Biochemist: The target is a DUF3284 domain-containing protein from Dubosiella newyorkensis: MKTTIKLHMRAQELFKIMKDSLIQEVENANLKHFDPKQIGKGFSYTKKSKNRNVQVRIDAWKENQEYKATFTSGKDAIQITYLIREIDAQTIEVTYIHDVLNAPKLTQRWMEKKALKQAERMLKAVESSAIQR

The starting binder is a nanobody: QVQLVESGGGLVQAGGSLRLSCAASGRILSLMTFAWFRQAPGKEREFVAAVFADGGTNYADSVKGRFTISRDNAKNTVFLQMNSLKPEDTAVYYCAASFTLINPDFSDDSAYWGQGTQVTVSS

The two are predicted to dock like this:
Amino acid sequence: MKTTIKLHMRAQELFKIMKDSLIQEVENANLKHFDPKQIGKGFSYTKKSKNRNVQVRIDAWKENQEYKATFTSGKDAIQITYLIREIDAQTIEVTYIHDVLNAPKLTQRWMEKKALKQAERMLKAVESSAIQR
Amino acid sequence: QVQLVESGGGLVQAGGSLRLSCAASGRILSLMTFAWFRQAPGKEREFVAAVFADGGTNYADSVKGRFTISRDNAKNTVFLQMNSLKPEDTAVYYCAASFTLINPDFSDDSAYWGQGTQVTVSS
């Protein structure tokens, strides 16, 4: 399931925040020999949560254009995608795709709808941060 | 590394007030969701309040109208103003932080935790 939203910001501003967030996630996962230059398609790490380990794999990493990753814990798997398209010098169009894998279709649709609303809320917060600069 | 340091705990009489602070360091702090949790002796840790990056808030029913969470992004500090304190509010209070832009909410709570600060409310 996907949503598309226009943001008043530059593509590199959004992607820098995504990159900084990913670097923070990997640093907190206590990854040995981590160099931020290793981030790209095929890069993976394990994120510890309170009750489970989540394996993260980067499926696509295209500077200012695309982030795609798969999150796996046991049988549960989720793939997220951000597609960034520049509309003009100050405006981007962001498509967020949330795919819940290995779940009954009704449960899948519910989880995806909730995730789309959360992503829109987060993207609006990011836009507000960029405008205040 | 995200680091969270709580302060402002102490002993206060019932009906009194206390303000907790959480000093944060790390990347992208202005975009994180911050929350307060508390744990009383012999009980499970429970949610108290959250403040989202957009300034929106959420409160546990037991503290609505008495507690106010706020954030100062310029100082990277989160506050919990606790008014009309009751003996039942006695607990260790923990600051927590999370960010979900690049990952789905696979886990049930915040990824980063402070050390906690003790709040004791006497009769």

Where does it sit?

Structural biologist: All the structures and outcomes here are computed, not measured. Numbering is sequential along each chain, with no antibody scheme. The site spans helices and a sheet. The binder's CDR1 lies against the helices around target S21, Q24 and V126, and CDR2 meets target R121. CDR3 reaches a largely hydrophobic patch including target M18, L22, Y67, F71 and Y82.

Biochemist: The first trial changes the binder's F to W at position 106 and S to N at position 107. What happens?

Structural biologist: In CDR3, F106 rests on target V54, F71 and I78, while S107 has no stable partner. The prediction is essentially unchanged, so the start remains the running best. Neither new residue keeps a steady contact, suggesting that the phenylalanine's packing is dispensable.

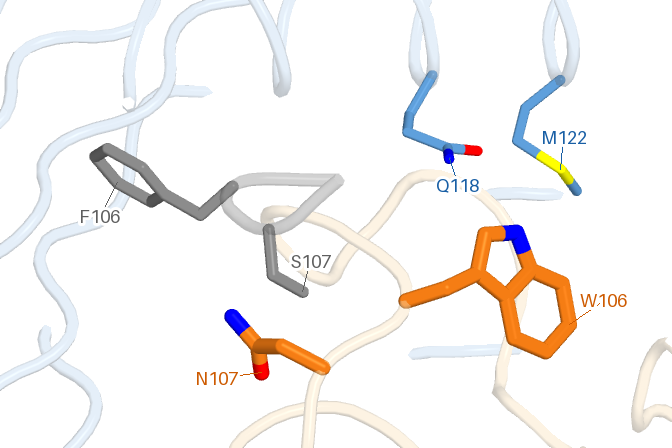
Binder F to W at position 106 and S to N at position 107, with old side chains gray, new ones orange, and target Q118 and M122 blue. In every panel, a dashed line is a polar contact in that particular model; the discussion ignores those that don't recur across predictions.

Biochemist: What about F to I at position 99 with F to E at position 106?

Structural biologist: F99, also in CDR3, lies against target S21 and M122, and F106 against the sheet. The pair brings a predicted gain and becomes the running best. I99 keeps only M122, and E106 has no steady contact. Elsewhere, binder L31 reaches target A125, binder L101 reaches target I17, and binder D108 pairs with target K50. Shedding aromatic bulk may let the loops settle better, but neither mutation can be credited alone.

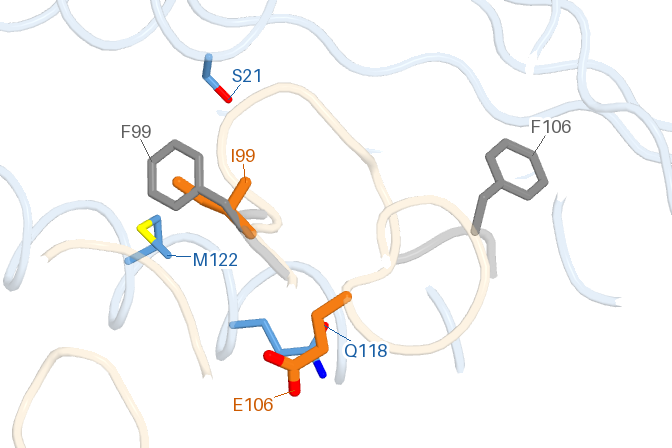
F to I at position 99 and F to E at position 106, with target S21, Q118 and M122.

Biochemist: And D to N at position 108?

Structural biologist: D108 in CDR3 has that salt bridge to target K50 and a backbone hydrogen bond to target S49. The prediction holds level, and aspartate stays. N108 only grazes target K47, while binder S107 meets target F71. The bridge seems either minor or offset by that contact.

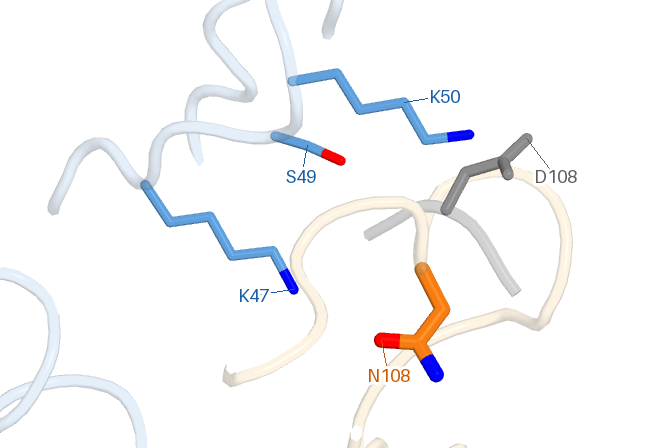
D to N at position 108, with target K47, S49 and K50.

Biochemist: How does I to A at position 28 fare?

Structural biologist: I28 in CDR1 sits against target S21. The result is a large predicted loss. Alanine makes no lasting contact, binder R27 loses its packing with target Q24 and its bridge to target E27, and binder L31 leaves target A125. A new bridge from binder E106 to target K114 does not compensate. Position 28 probably helps seat the whole loop.

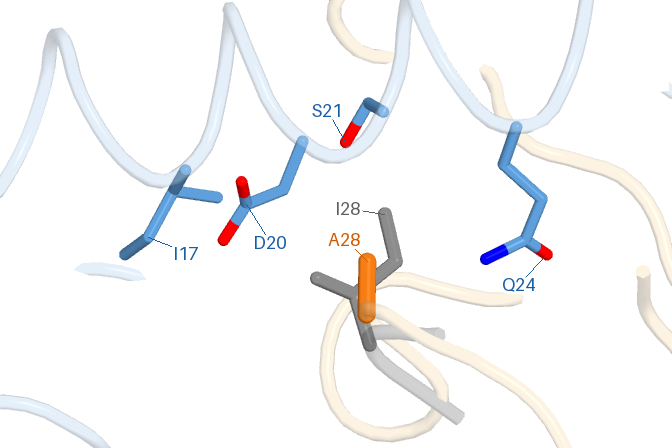
I to A at position 28, with target I17, D20, S21 and Q24.

Biochemist: What does I to V at position 102 do?

Structural biologist: I102 in CDR3 nestles among target M18, S21, L22, E25 and Y67, with a backbone hydrogen bond to Y67. This is a predicted gain, and it is carried forward. Valine keeps all but the E25 contact, although binder N103 and D108 lose their polar links to target K47 and K50. The smaller hydrophobic branch may fit more comfortably, though the contacts alone don't explain the gain.

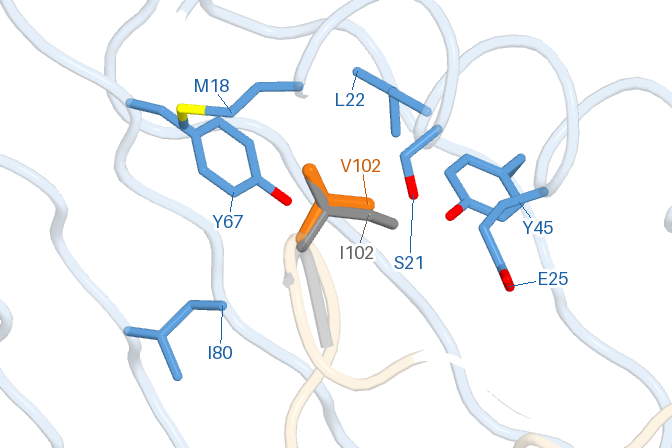
I to V at position 102, with target M18, S21, L22, E25 and Y67.

Biochemist: And S to Y at position 110?

Structural biologist: S110, late in CDR3, just brushes target K47. A large predicted loss follows. The binder can no longer be placed reliably, so there are no new contacts to read. Perhaps the ring is too bulky for this edge of the site.

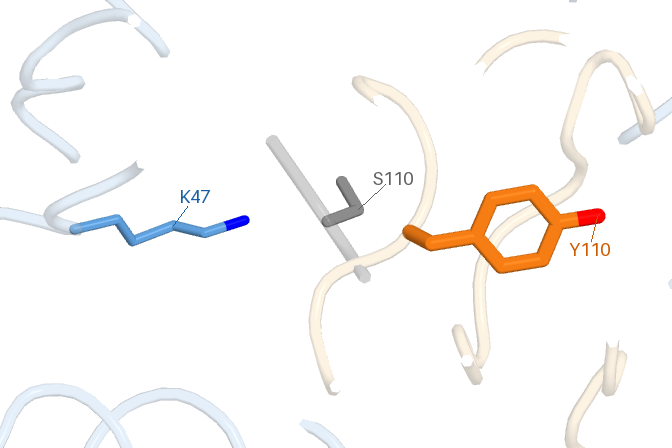
S to Y at position 110, overlaid on the earlier pose with target K47.

Biochemist: What about I to P at position 28?

Structural biologist: The isoleucine still leans on target S21. Proline gives a large predicted loss, with no dependable arrangement of the complex. It restricts the backbone and removes an amide hydrogen, which may distort CDR1.

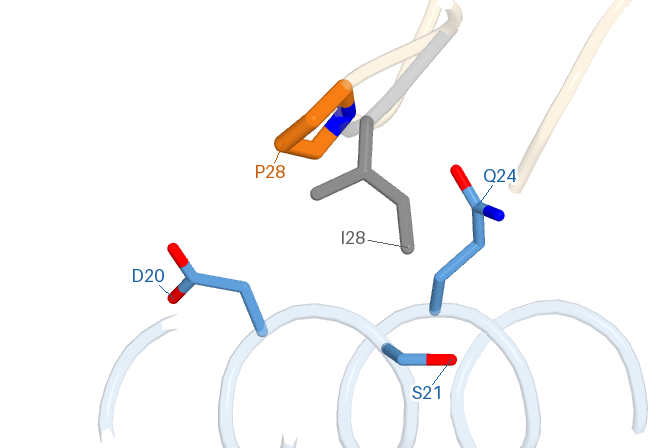
I to P at position 28, overlaid on the earlier pose with target D20, S21 and Q24.

Biochemist: How about N to V at position 103?

Structural biologist: N103 in CDR3 touches target F71. The prediction hardly moves, and the running best stands. Valine keeps F71 and adds target E25, so the amide appears unnecessary.

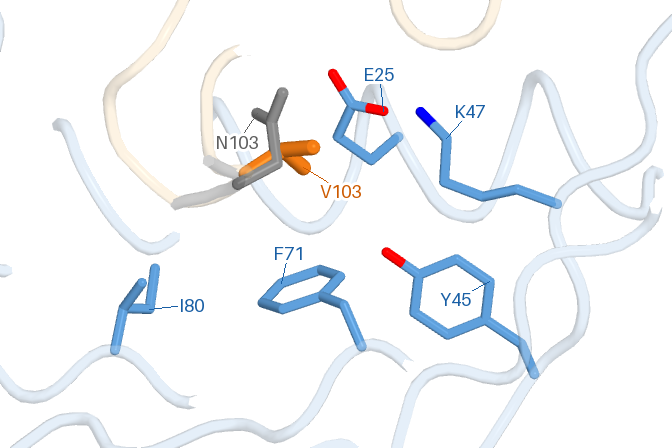
N to V at position 103, with target E25, K47 and F71.

Biochemist: And G to K at position 26?

Structural biologist: G26, at the start of CDR1, makes only glancing contact with target Q24. The predicted loss is large, and the binder's placement becomes uncertain. Contacts don't explain it, but glycine may permit a backbone turn that lysine disfavors.

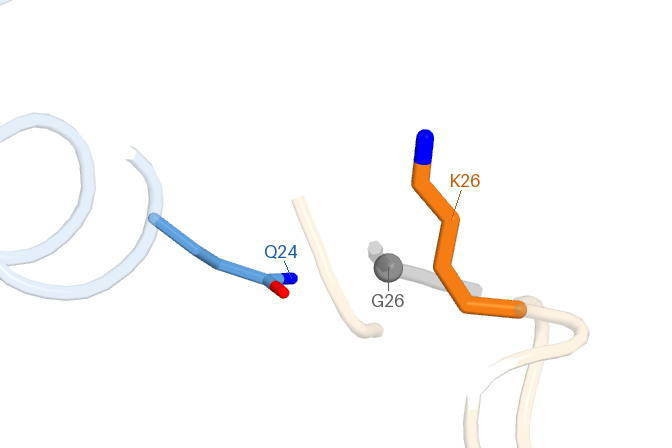
G to K at position 26, with target Q24.

Biochemist: What comes of L to M at position 101?

Structural biologist: L101 in CDR3 fits against target I17, M18, Y82 and M122, and its backbone hydrogen-bonds to Y82. Methionine causes a large predicted loss. It keeps that bond but trades packing against Y82 for target V126, while binder N103 regains its bond to target K47. Leucine's branched shape seems to matter beyond its hydrophobicity.

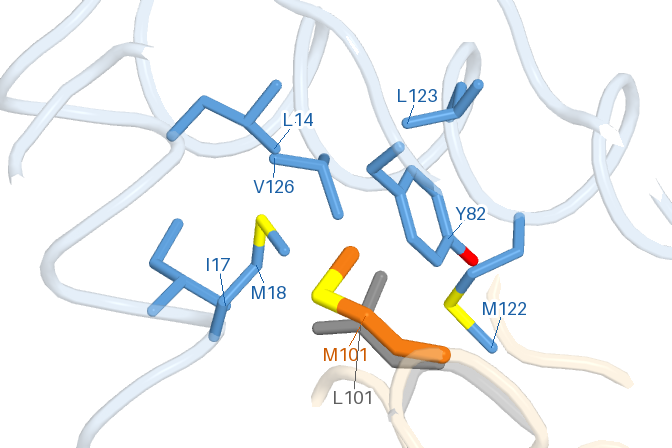
L to M at position 101, with target I17, M18, Y82, M122 and V126.

Biochemist: And S to D at position 110?

Structural biologist: The serine skims target K47. This trial is neutral in the prediction and is not kept. D110 hydrogen-bonds to target S49, and binder D109 to target N51. A small polar residue apparently fits where tyrosine does not, but its bonds may merely replace bonds to water.

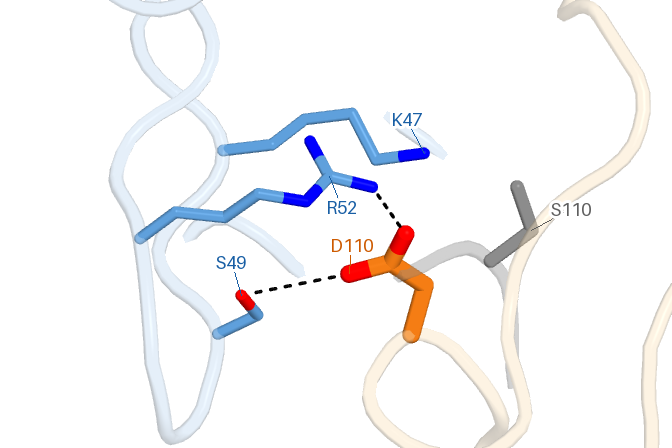
S to D at position 110, with target K47, S49 and R52.

Biochemist: What about N to E at position 103?

Structural biologist: The asparagine rests against target F71. There is no appreciable predicted change, so it stays. Glutamate keeps F71 and forms a salt bridge with target K47, but also presses against the negative target E25. Attraction and repulsion may cancel, or, given the valine result, the position may simply be tolerant.

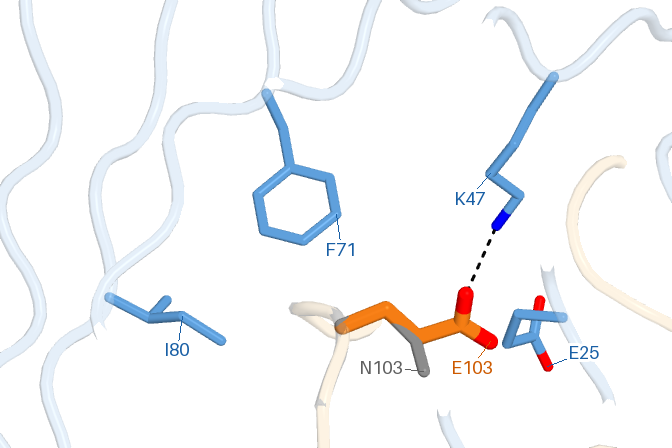
N to E at position 103, with target E25, K47 and F71.

Biochemist: How do D to W at position 54 and S to E at position 110 fare together?

Structural biologist: D54 in CDR2 forms a salt bridge with target R121, and S110 lightly touches target K47. Together they give a predicted loss. W54 spreads over target Q118, R121 and M122, and E110 finds no steady partner. Binder L101 adds target V126, but binder F52 leaves R121 and binder R27 leaves target I23. Losing the charge pair is a plausible cause, though the trial doesn't separate the mutations.

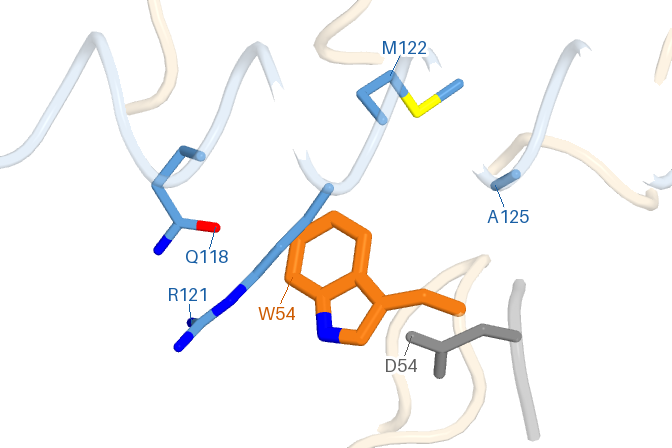
D to W at position 54, with target Q118, R121 and M122.

Biochemist: And V to Q at position 102?

Structural biologist: The valine is tucked among target M18, S21, L22 and Y67. Here there is a large predicted loss, with no trustworthy placement of the binder. A pocket that accepts isoleucine and favors valine probably has trouble burying a longer, polar amide.

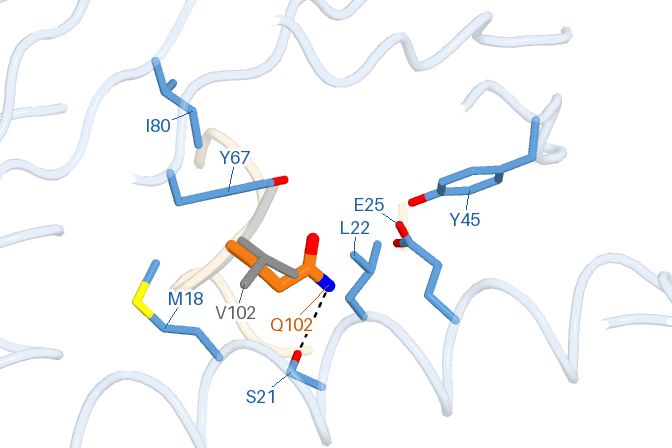
V to Q at position 102, with target M18, S21, L22 and Y67.

Biochemist: What does P to G at position 104 do?

Structural biologist: P104 in CDR3 lies on target F71, I78 and I80 in the sheet. The prediction comes out about even, and proline is retained. Glycine only grazes those residues and target H98. Binder N103 swaps F71 for a hydrogen bond to target K47, and binder L101 adds target V126, which may make up for the lost packing.

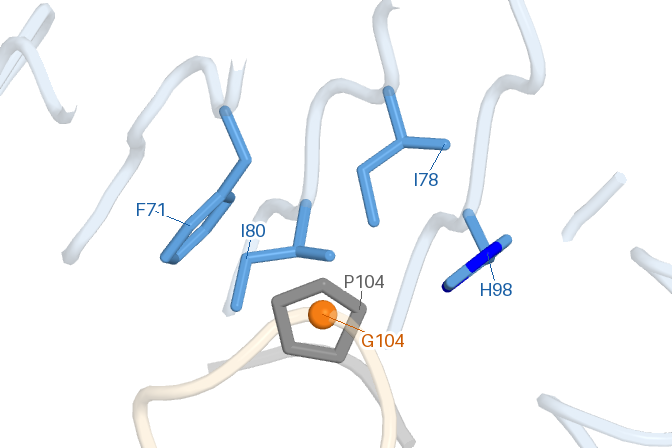
P to G at position 104, with target F71, I78, I80 and H98.

Biochemist: What about R to L at position 27 with L to Q at position 31?

Structural biologist: In CDR1, R27 contacts target I23 and Q24, with a backbone hydrogen bond to Q24 and a salt bridge to target E27. L31 covers target A125 and V126. The pair produces a large predicted loss. The binder shifts, putting L27 on target S129 and Q31 on target R121, M122 and A125, while binder V2, I28 and F52 lose their packing. Either the missing charge or the added polarity could be unseating it.

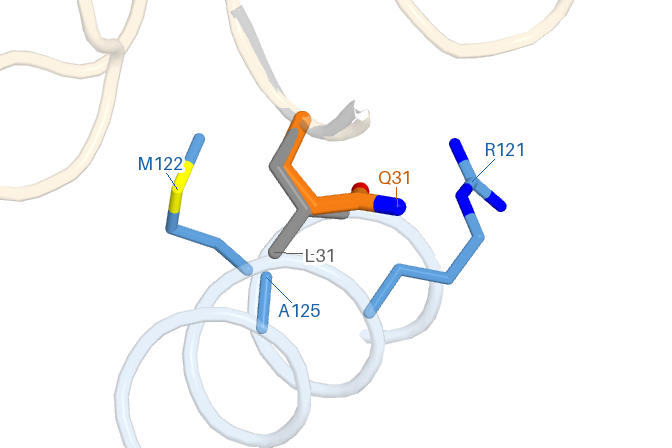
L to Q at position 31, with target R121, M122 and A125.

Biochemist: And I to V at position 28?

Structural biologist: The isoleucine's partner is target S21. Valine yields a predicted gain and enters the running best. It keeps S21, adds target D20 and makes a backbone hydrogen bond to target Q24. In CDR3, binder T100 hydrogen-bonds to target Q118, binder D105 pairs with target R52, and binder P104 trades target I78 for H98. Set beside alanine and proline, this suggests that a compact branched residue supports the loop while letting it approach more closely.

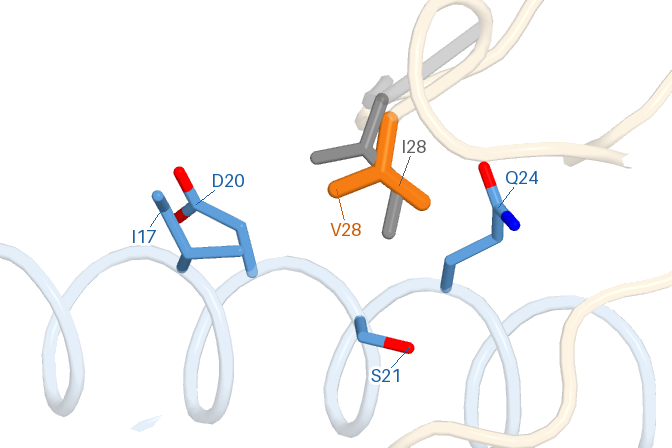
I to V at position 28, with target I17, D20, S21 and Q24.

Biochemist: Which design is best overall?

Structural biologist: That one, with a large predicted gain over the start and a confidently modelled interface. It carries I to V at position 28, F to I at position 99, I to V at position 102 and F to E at position 106, where glutamate now pairs with target K114. Its sequence is: QVQLVESGGGLVQAGGSLRLSCAASGRVLSLMTFAWFRQAPGKEREFVAAVFADGGTNYADSVKGRFTISRDNAKNTVFLQMNSLKPEDTAVYYCAASITLVNPDESDDSAYWGQGTQVTVSS

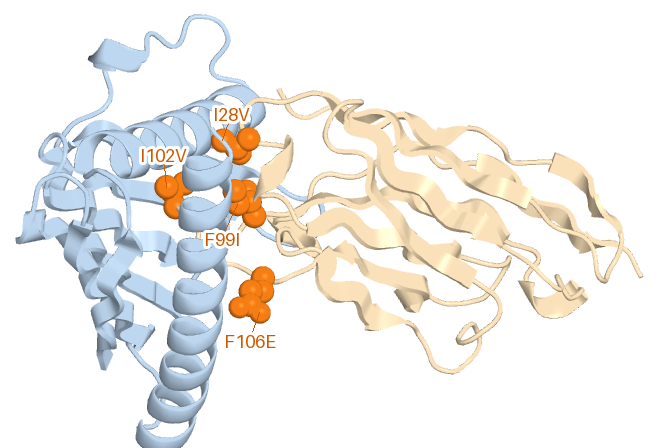
The final complex, with the target pale blue, the binder pale orange and side chains that differ from the start as orange spheres.

Biochemist: So what does this target want from a binder?

Structural biologist: The predictions favor closely fitted, branched hydrophobic residues at the center. In CDR3, that means leucine at 101 and valine at 102 around target M18, with backbone hydrogen bonds to target Y82 and Y67. In CDR1, it means valine at 28 against target S21, with glycine kept at 26.

Paired mutations give less direct support for arginine at 27 facing target E27, leucine at 31 on target A125 and V126, aspartate at 54 facing target R121, and isoleucine at 99 together with glutamate at 106. Binder positions 103, 104 and 108 tolerate the replacements tried, and extra polar contacts at the rim bring no clear predicted gain by themselves.

The predictions disfavor alanine or proline at 28, methionine at 101, a polar amide at 102, and large side chains at 26 or 110, even though the original residues at those two positions make so little contact.